User: A histidine on a strand of HxsD, a His-Xaa-Ser system protein from Vibrionaceae, meets aromatic side chains from this nanobody. How does the rest of the interface fit together?

Target: MLIHQLEKSTFSESVVRHALYWMSPLTTWKLADEDIRWTVHFSSQDEDIILEFERLLNDYLLREKLSKKTSSYLEGISAAVLSSVEKKLSK

Starting nanobody: DVQLVESGGGLVQPGGSLRLSCAASGRTFSINAMGWFRQAPGKEREFIGAIRLSLGFIYYALSEKGRFTISRDNSKNTLYLQMNSLRPEDTAVYYCAAGTPGRGTFQSSIDYWGQGTLVTVSS

Computed backbone of the complex, before any changes:
């Protein structure tokens, strides 16, 4: 059984669970929520499982960062529009 | 070159705890993973666990689940091994290692070894 740990400051629960979804065909796994870390227990002893999990983690972390940047941009546009409308209404 | 110096070993009673340190110096920008091994008298060197330095991925060998914790201090280039609930069978020389595994496992890409620190667990 292989154990993999991730810092919660770097990896959100969403990223970890998205990566683990794709691990299910390859191995059984168990996710524990520990103080400052996620801990994953893989039933496989094949270290290639660790490499695949790390690949998926890196992919989903990037997807999350890109999603946040896009969302921040859209929020900025929305705030500018609302500010303009509010100015007209307040006089 | 990179130099690795382990410290924190010593004598401890069963059930006790120790924290080992590994200070990395020199061309530390040339490594991207660090890890811990141990070798008990008359046994083969055993992999404990490793960290990939960029994103902080940590993984462990199965047999030591929950008793050993790897951490680091990036500002000091120091790797730690916290060992809890120690047993006489944990008596060994503990080694720090570093390398550049790329896409491979840490064990296949080790470039540097420390000299080791002795841990003795005895009542």
């Amino acid at each position: 059984m292989l154990i993999h740990q991730l810092e919660k400051s770097t990896f959100s629960e969403s990223v970890v669970r998205h990566a683990l979804y794709w691990m299910s065909p390859l191995t059984t796994w168990k996710l524990a929520d520990e103080d400052i870390r996620w801990t994953v227990h893989f039933s496989s002893q094949d270290e290639d499982i660790i490499l695949e999990f790390e690949r998926l983690l890196n992919d989903y972390l990037l997807r999350e960062k890109l999603s946040k940047k896009t969302s921040s941009y859209l929020e900025g546009i929305s705030a500018a529009v609302l500010s303009s409308v509010e100015k007209k209404l307040s006089k | 070159d990179v130099q690795l110096v382990e410290s924190g070993g010593g004598l401890v009673q069963p059930g006790g705890s120790l924290r080992l340190s590994c200070a990395a110096s020199g061309r530390t920008f040339s490594i991207n993973a660090m890890g811990w091994f141990r070798q008990a008298p008359g046994k083969e060197r055993e992999f404990i666990g490793a960290i990939r330095l960029s994103l902080g991925f940590i993984y462990y060998a199965l047999s030591e689940k929950g008793r050993f914790t790897i951490s680091r201090d990036n500002s000091k280039n120091t790797l730690y091994l916290q060992m809890n609930s120690l047993r006489p069978e944990d008596t060994a020389v503990y080694y720090c290692a570093a390398g550049t595994p790329g896409r491979g496992t840490f064990q296949s890409s080790i470039d540097y070894w420390g000299q080791g620190t002795l841990v003795t667990v005895s009542s």

Reply: The binder's I58, Y60 and L62 pair backbone to backbone with target Q5, I3 and M1. CDR2 covers that histidine, H4, and the neighbouring helix, while CDR3 reaches target E47. All structures and effects on binding here are computed predictions, not measurements. Each mutant is compared with the parent, the best design so far.

User: Is this binder improved by R103Y?

Reply: It appears not; predicted binding worsens. In CDR3, R103 only grazes target L51, and the tyrosine mutant cannot be placed reliably, so the cause is unclear.

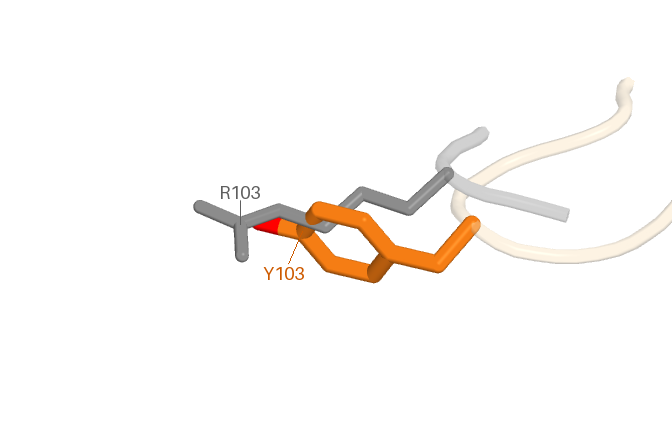
R103Y overlaid on the parent's pose, with the old side chain gray and the new orange; target residues, where drawn in close-ups, are blue. Throughout, dashed lines are the polar contacts of just the one model drawn; some don't hold up in repeat predictions, and the text doesn't count them.

User: Is the P101A mutant worse at binding than the parent?

Reply: No, it's predicted to be better, and becomes the parent. Neither residue has a steady target contact, but binder Y59 gains a hydrogen bond to target E47 while binder Y60 loses one to target Q5. Removing proline may let CDR3 settle differently.

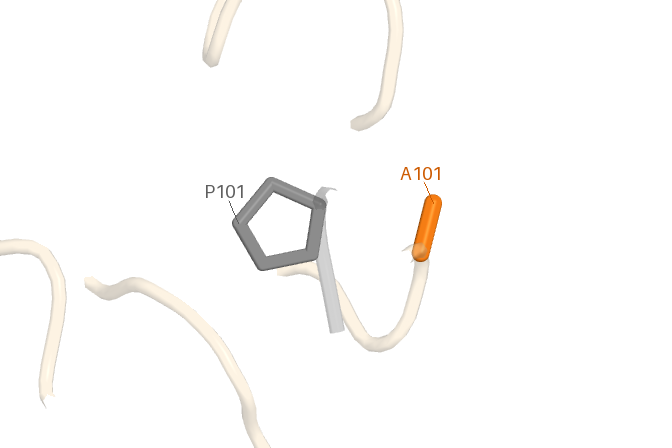
P101A in the binder.

User: Does G102Y improve binding, or is it a liability?

Reply: It's a predicted liability. Neither residue at this CDR3 position steadily touches the target, and binder T105 even gains a hydrogen bond to target E47, so contacts don't explain the loss.

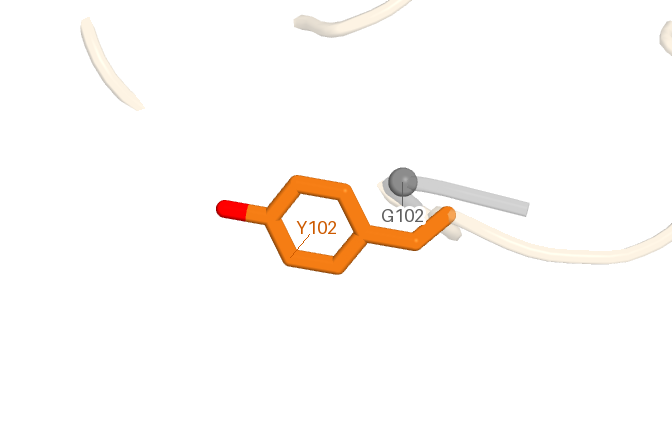
G102Y in the binder.

User: Imagine the parent with only G56N changed. How does its affinity compare?

Reply: Predicted affinity is far lower. G56 in CDR2 just brushes target Q5, and the mutant has no dependable pose. The loop may need a backbone shape that favors glycine.

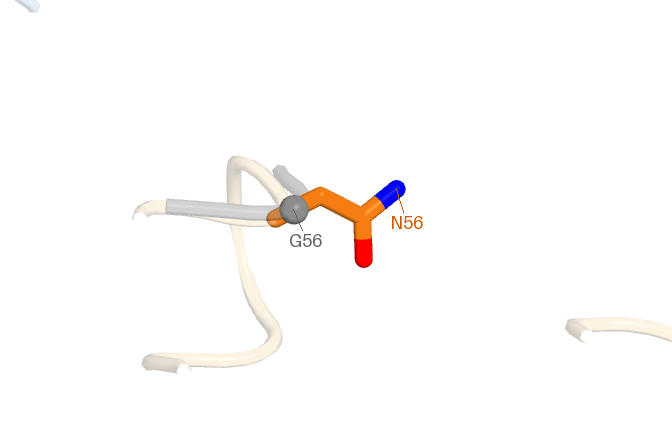
G56N in the binder.

User: Does F57Y improve the binder?

Reply: It appears so in the prediction, and the mutation is kept. This CDR2 ring still lies against target H4, L6 and E54, trades F11 and L57 for I50 and F53, and now hydrogen-bonds to H4. The hydroxyl plausibly suits a greasy pocket that contains a polar histidine.

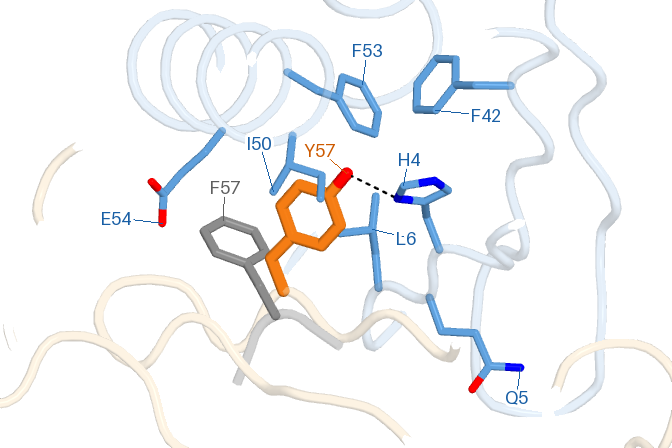
F57Y among target H4, L6, I50, F53 and E54.

User: Does Y57L bind worse than this parent?

Reply: Yes, it's predicted to be worse. Leucine retains much of the packing but loses target I50 and the hydrogen bond to H4. It is probably too short, and it has no polar group to offer.

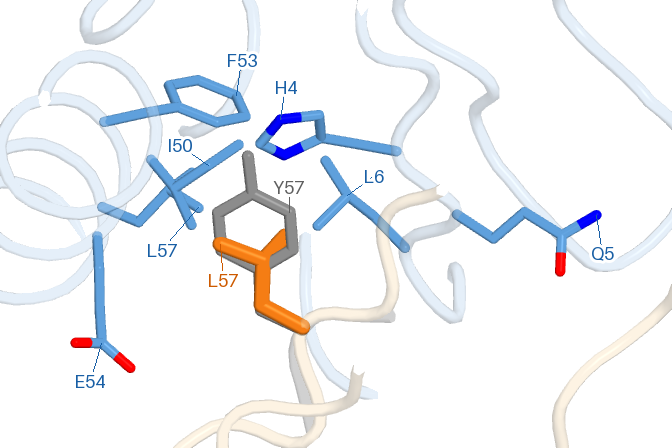
Y57L among target H4, L6, I50, F53 and E54.

User: Is R52Y a help or a liability?

Reply: A large liability, as modelled. R52 in CDR2 rests against target I50 and forms a salt bridge with E54. Tyrosine merely leans on that glutamate, which suggests the positive charge matters.

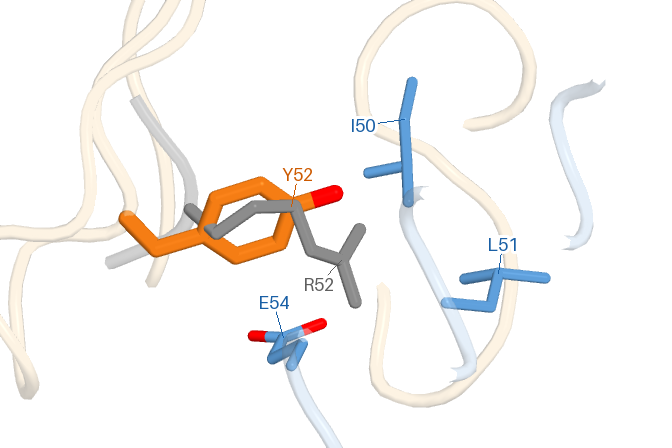
R52Y beside target I50, L51 and E54.

User: Suppose the only difference is I58Y. What happens to affinity?

Reply: It is expected to fall. This CDR2 position keeps its backbone bond to target Q5, and tyrosine adds packing on Q5, E7 and R37 and a hydrogen bond to E7. However, binder R52 and L55 lose hydrophobic contacts on the target helix, which may outweigh those gains.

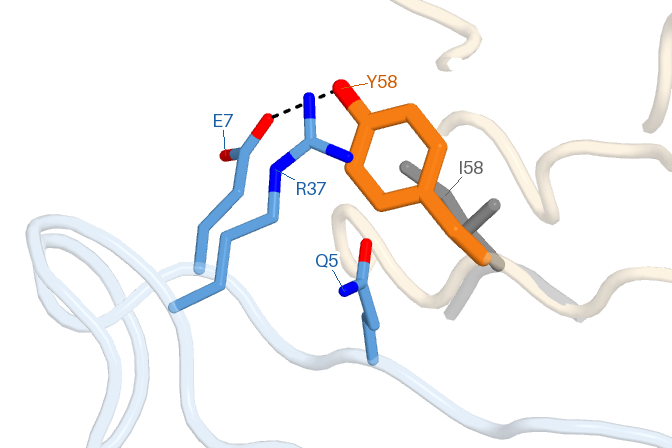
I58Y beside target Q5, E7 and R37.

User: Is the binder improved by L55W?

Reply: It appears not; predicted binding worsens sharply. This CDR2 leucine nestles among target F11, L57, N58 and L61. Tryptophan yields no reliable pose, probably because it is too bulky for that patch.

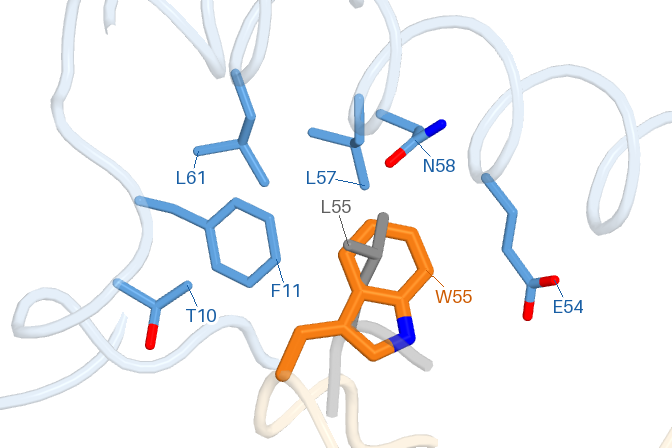
L55W among target F11, L57, N58 and L61.

User: Is T100L worse than the parent?

Reply: No, computed binding is better, and it carries forward. Neither side chain holds a target contact, though binder T105 gains packing against target L51. Any benefit is presumably indirect, through the shape of CDR3.

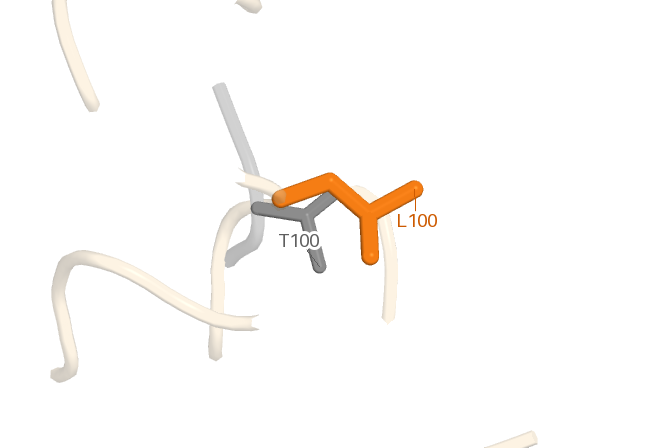
T100L in the binder.

User: On this parent, does G102Y help or hurt?

Reply: It hurts predicted binding again. Tyrosine only skims target L51, and although the framework gains contacts, binder R52, L55 and T105 lose packing on the helix. CDR3 may need glycine's flexibility here.

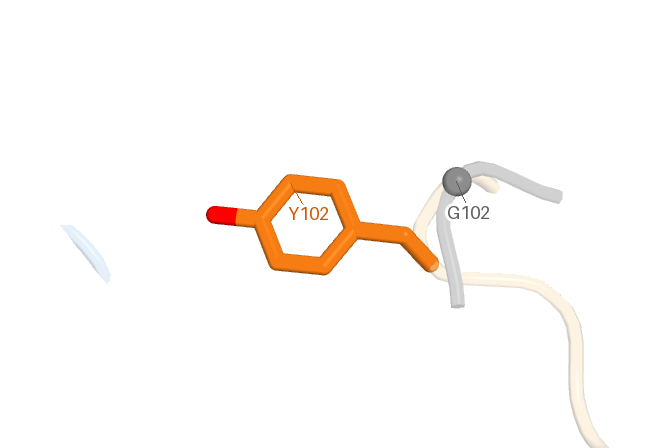
G102Y in the binder.

User: Picture the parent with R52N alone. How does affinity compare?

Reply: It is predicted to be far lower. Asparagine hydrogen-bonds to target E54, but the salt bridge and the packing on I50 are gone. As with tyrosine, a neutral contact seems a poor substitute for a charge pair.

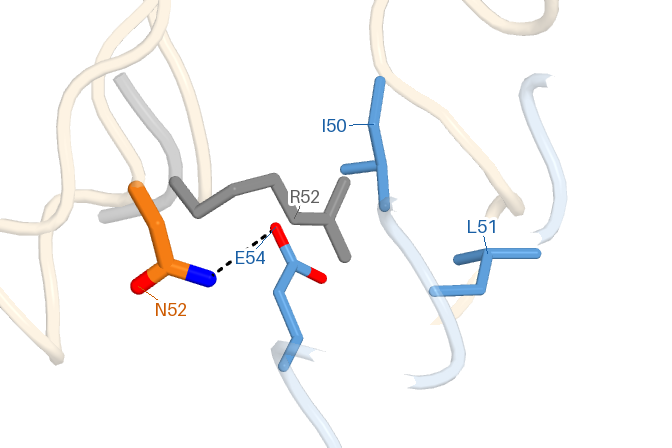
R52N beside target I50, L51 and E54.

User: Does Y59D make a better binder?

Reply: It appears not; modelled binding is much worse. Y59 in CDR2 lies against target L2, H4 and I50, whereas the mutant cannot be positioned with confidence. Aspartate likely removes that packing and puts a charge on a largely nonpolar surface.

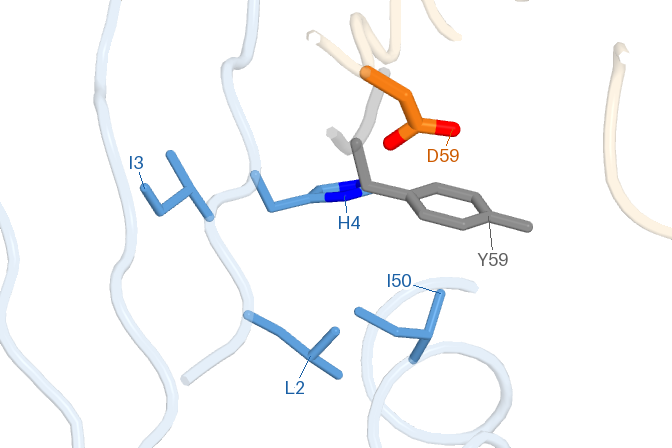
Y59D beside target L2, I3, H4 and I50.

User: Is the T105L mutant a weaker binder than the parent?

Reply: No, it's predicted to be stronger, and becomes the parent. Threonine hydrogen-bonds to target E47 and touches L51. With leucine, the backbones of binder G104 and L105 bond to that glutamate, and binder F106 reaches target L2. The gain seems to come from rearranging CDR3, since leucine's side chain makes no steady target contact.

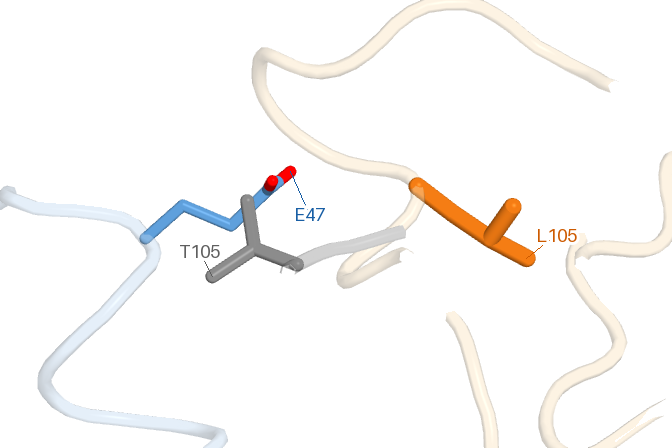
T105L beside target E47, with the old binder overlaid on the new pose.

User: Does Q107R improve binding, or is it a liability?

Reply: Neither; it's neutral in the prediction, so Q107 stays. Arginine loses glutamine's hydrogen bonds to the backbone of target Q45 and E47 but keeps its own backbone bond to E47, perhaps the more important link at this CDR3 position.

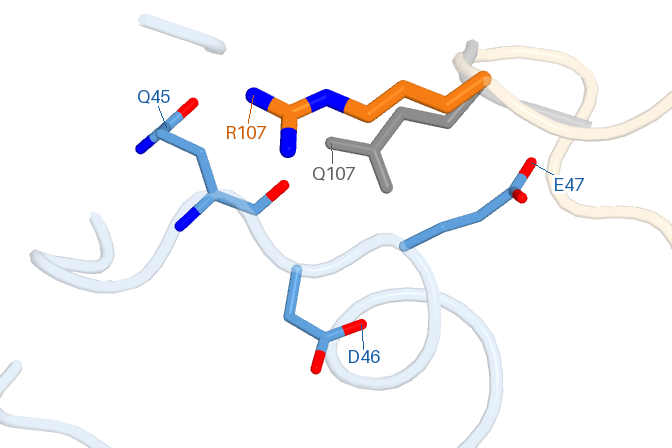
Q107R beside target Q45, D46 and E47.

User: With R103F as the only change, where does affinity stand?

Reply: Far below the parent's, as computed. Arginine hardly reaches target L51, and phenylalanine hardly reaches E47, but binder Q107 and S108 lose their backbone bonds to that glutamate. Since tyrosine also fares badly, an aromatic ring here may disturb CDR3.

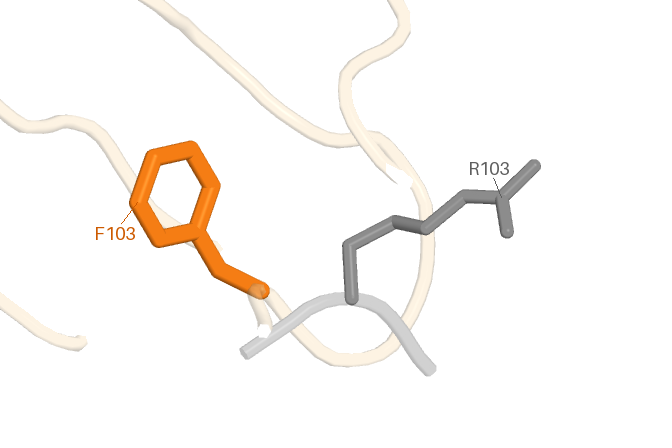
R103F, with the old binder overlaid on the new pose.

User: Is the binder improved by Y57W?

Reply: It appears not; predicted binding drops. Tryptophan keeps the hydrogen bond to target H4 and adds F11 to tyrosine's contacts, but binder L55 loses target L61 and binder R52 shifts its packing. The larger ring may displace its neighbours.

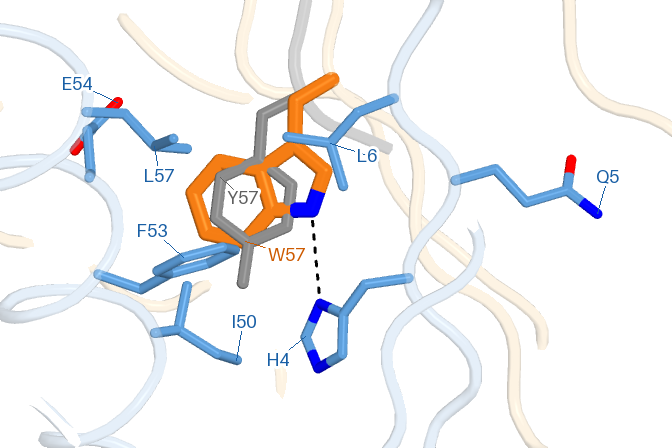
Y57W among target H4, L6, I50, F53 and E54.

User: Is Y57F, restoring the starting residue, worse than the parent?

Reply: Yes, far worse by prediction. Phenylalanine picks up target F11 but loses F53 and the hydrogen bond to H4. Only the hydroxyl differs, which supports the idea that it anchors the ring.

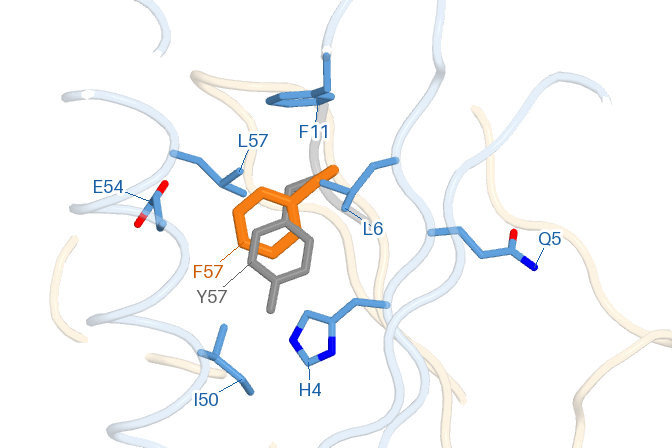
Y57F among target H4, L6, F11, I50 and E54.

User: Is S108H a gain or a liability?

Reply: Neither; expected binding is about the same, and S108 stays. This CDR3 serine bonds to target E47 through both backbone and side chain, while histidine scarcely meets it. The rest of the loop may hold that glutamate well enough.

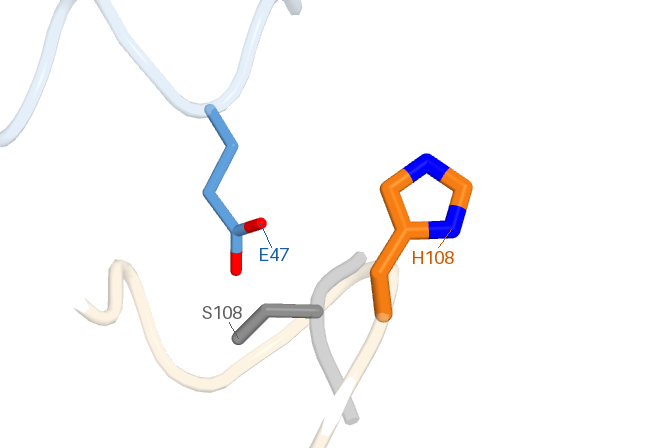
S108H beside target E47.

User: Which design comes out best overall?

Reply: The one carrying F57Y, T100L, P101A and T105L. It is predicted to bind far better than the start, with a confidently modelled interface.

Final sequence: DVQLVESGGGLVQPGGSLRLSCAASGRTFSINAMGWFRQAPGKEREFIGAIRLSLGYIYYALSEKGRFTISRDNSKNTLYLQMNSLRPEDTAVYYCAAGLAGRGLFQSSIDYWGQGTLVTVSS

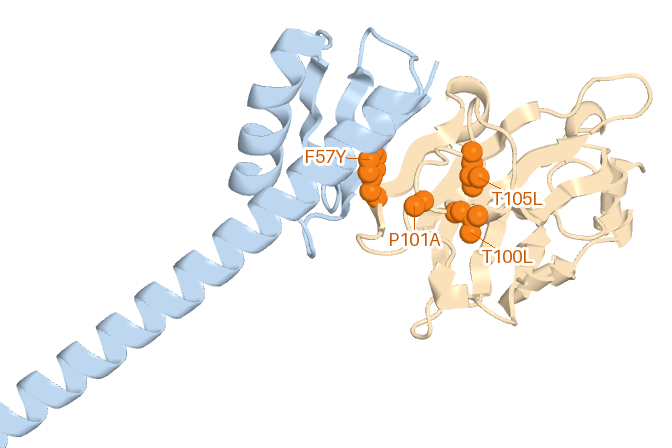
The final complex, with the target pale blue, the binder pale orange and the side chains that differ from the start as orange spheres.

User: What does this target want from a binder?

Reply: The predictions favor backbone pairing from binder I58, Y60 and L62 along the target's first strand, supported by closely fitted CDR2 side chains. These are arginine at 52 for target E54, leucine at 55 for the patch around target F11 and L61, tyrosine at 57 to pack and hydrogen-bond with target H4, and tyrosine at 59 over target H4 and I50.

In CDR3, they favor a backbone that wraps target E47 from positions 104 to 108, with leucine at 100 and 105 and alanine at 101, probably for loop shape. Positions 107 and 108 tolerate the substitutions tried.

They argue against losing the binder's charge at 52, adding bulky rings at 55, 58, 102 or 103, replacing G56 with asparagine, putting aspartate at 59, or going smaller or larger than tyrosine at 57.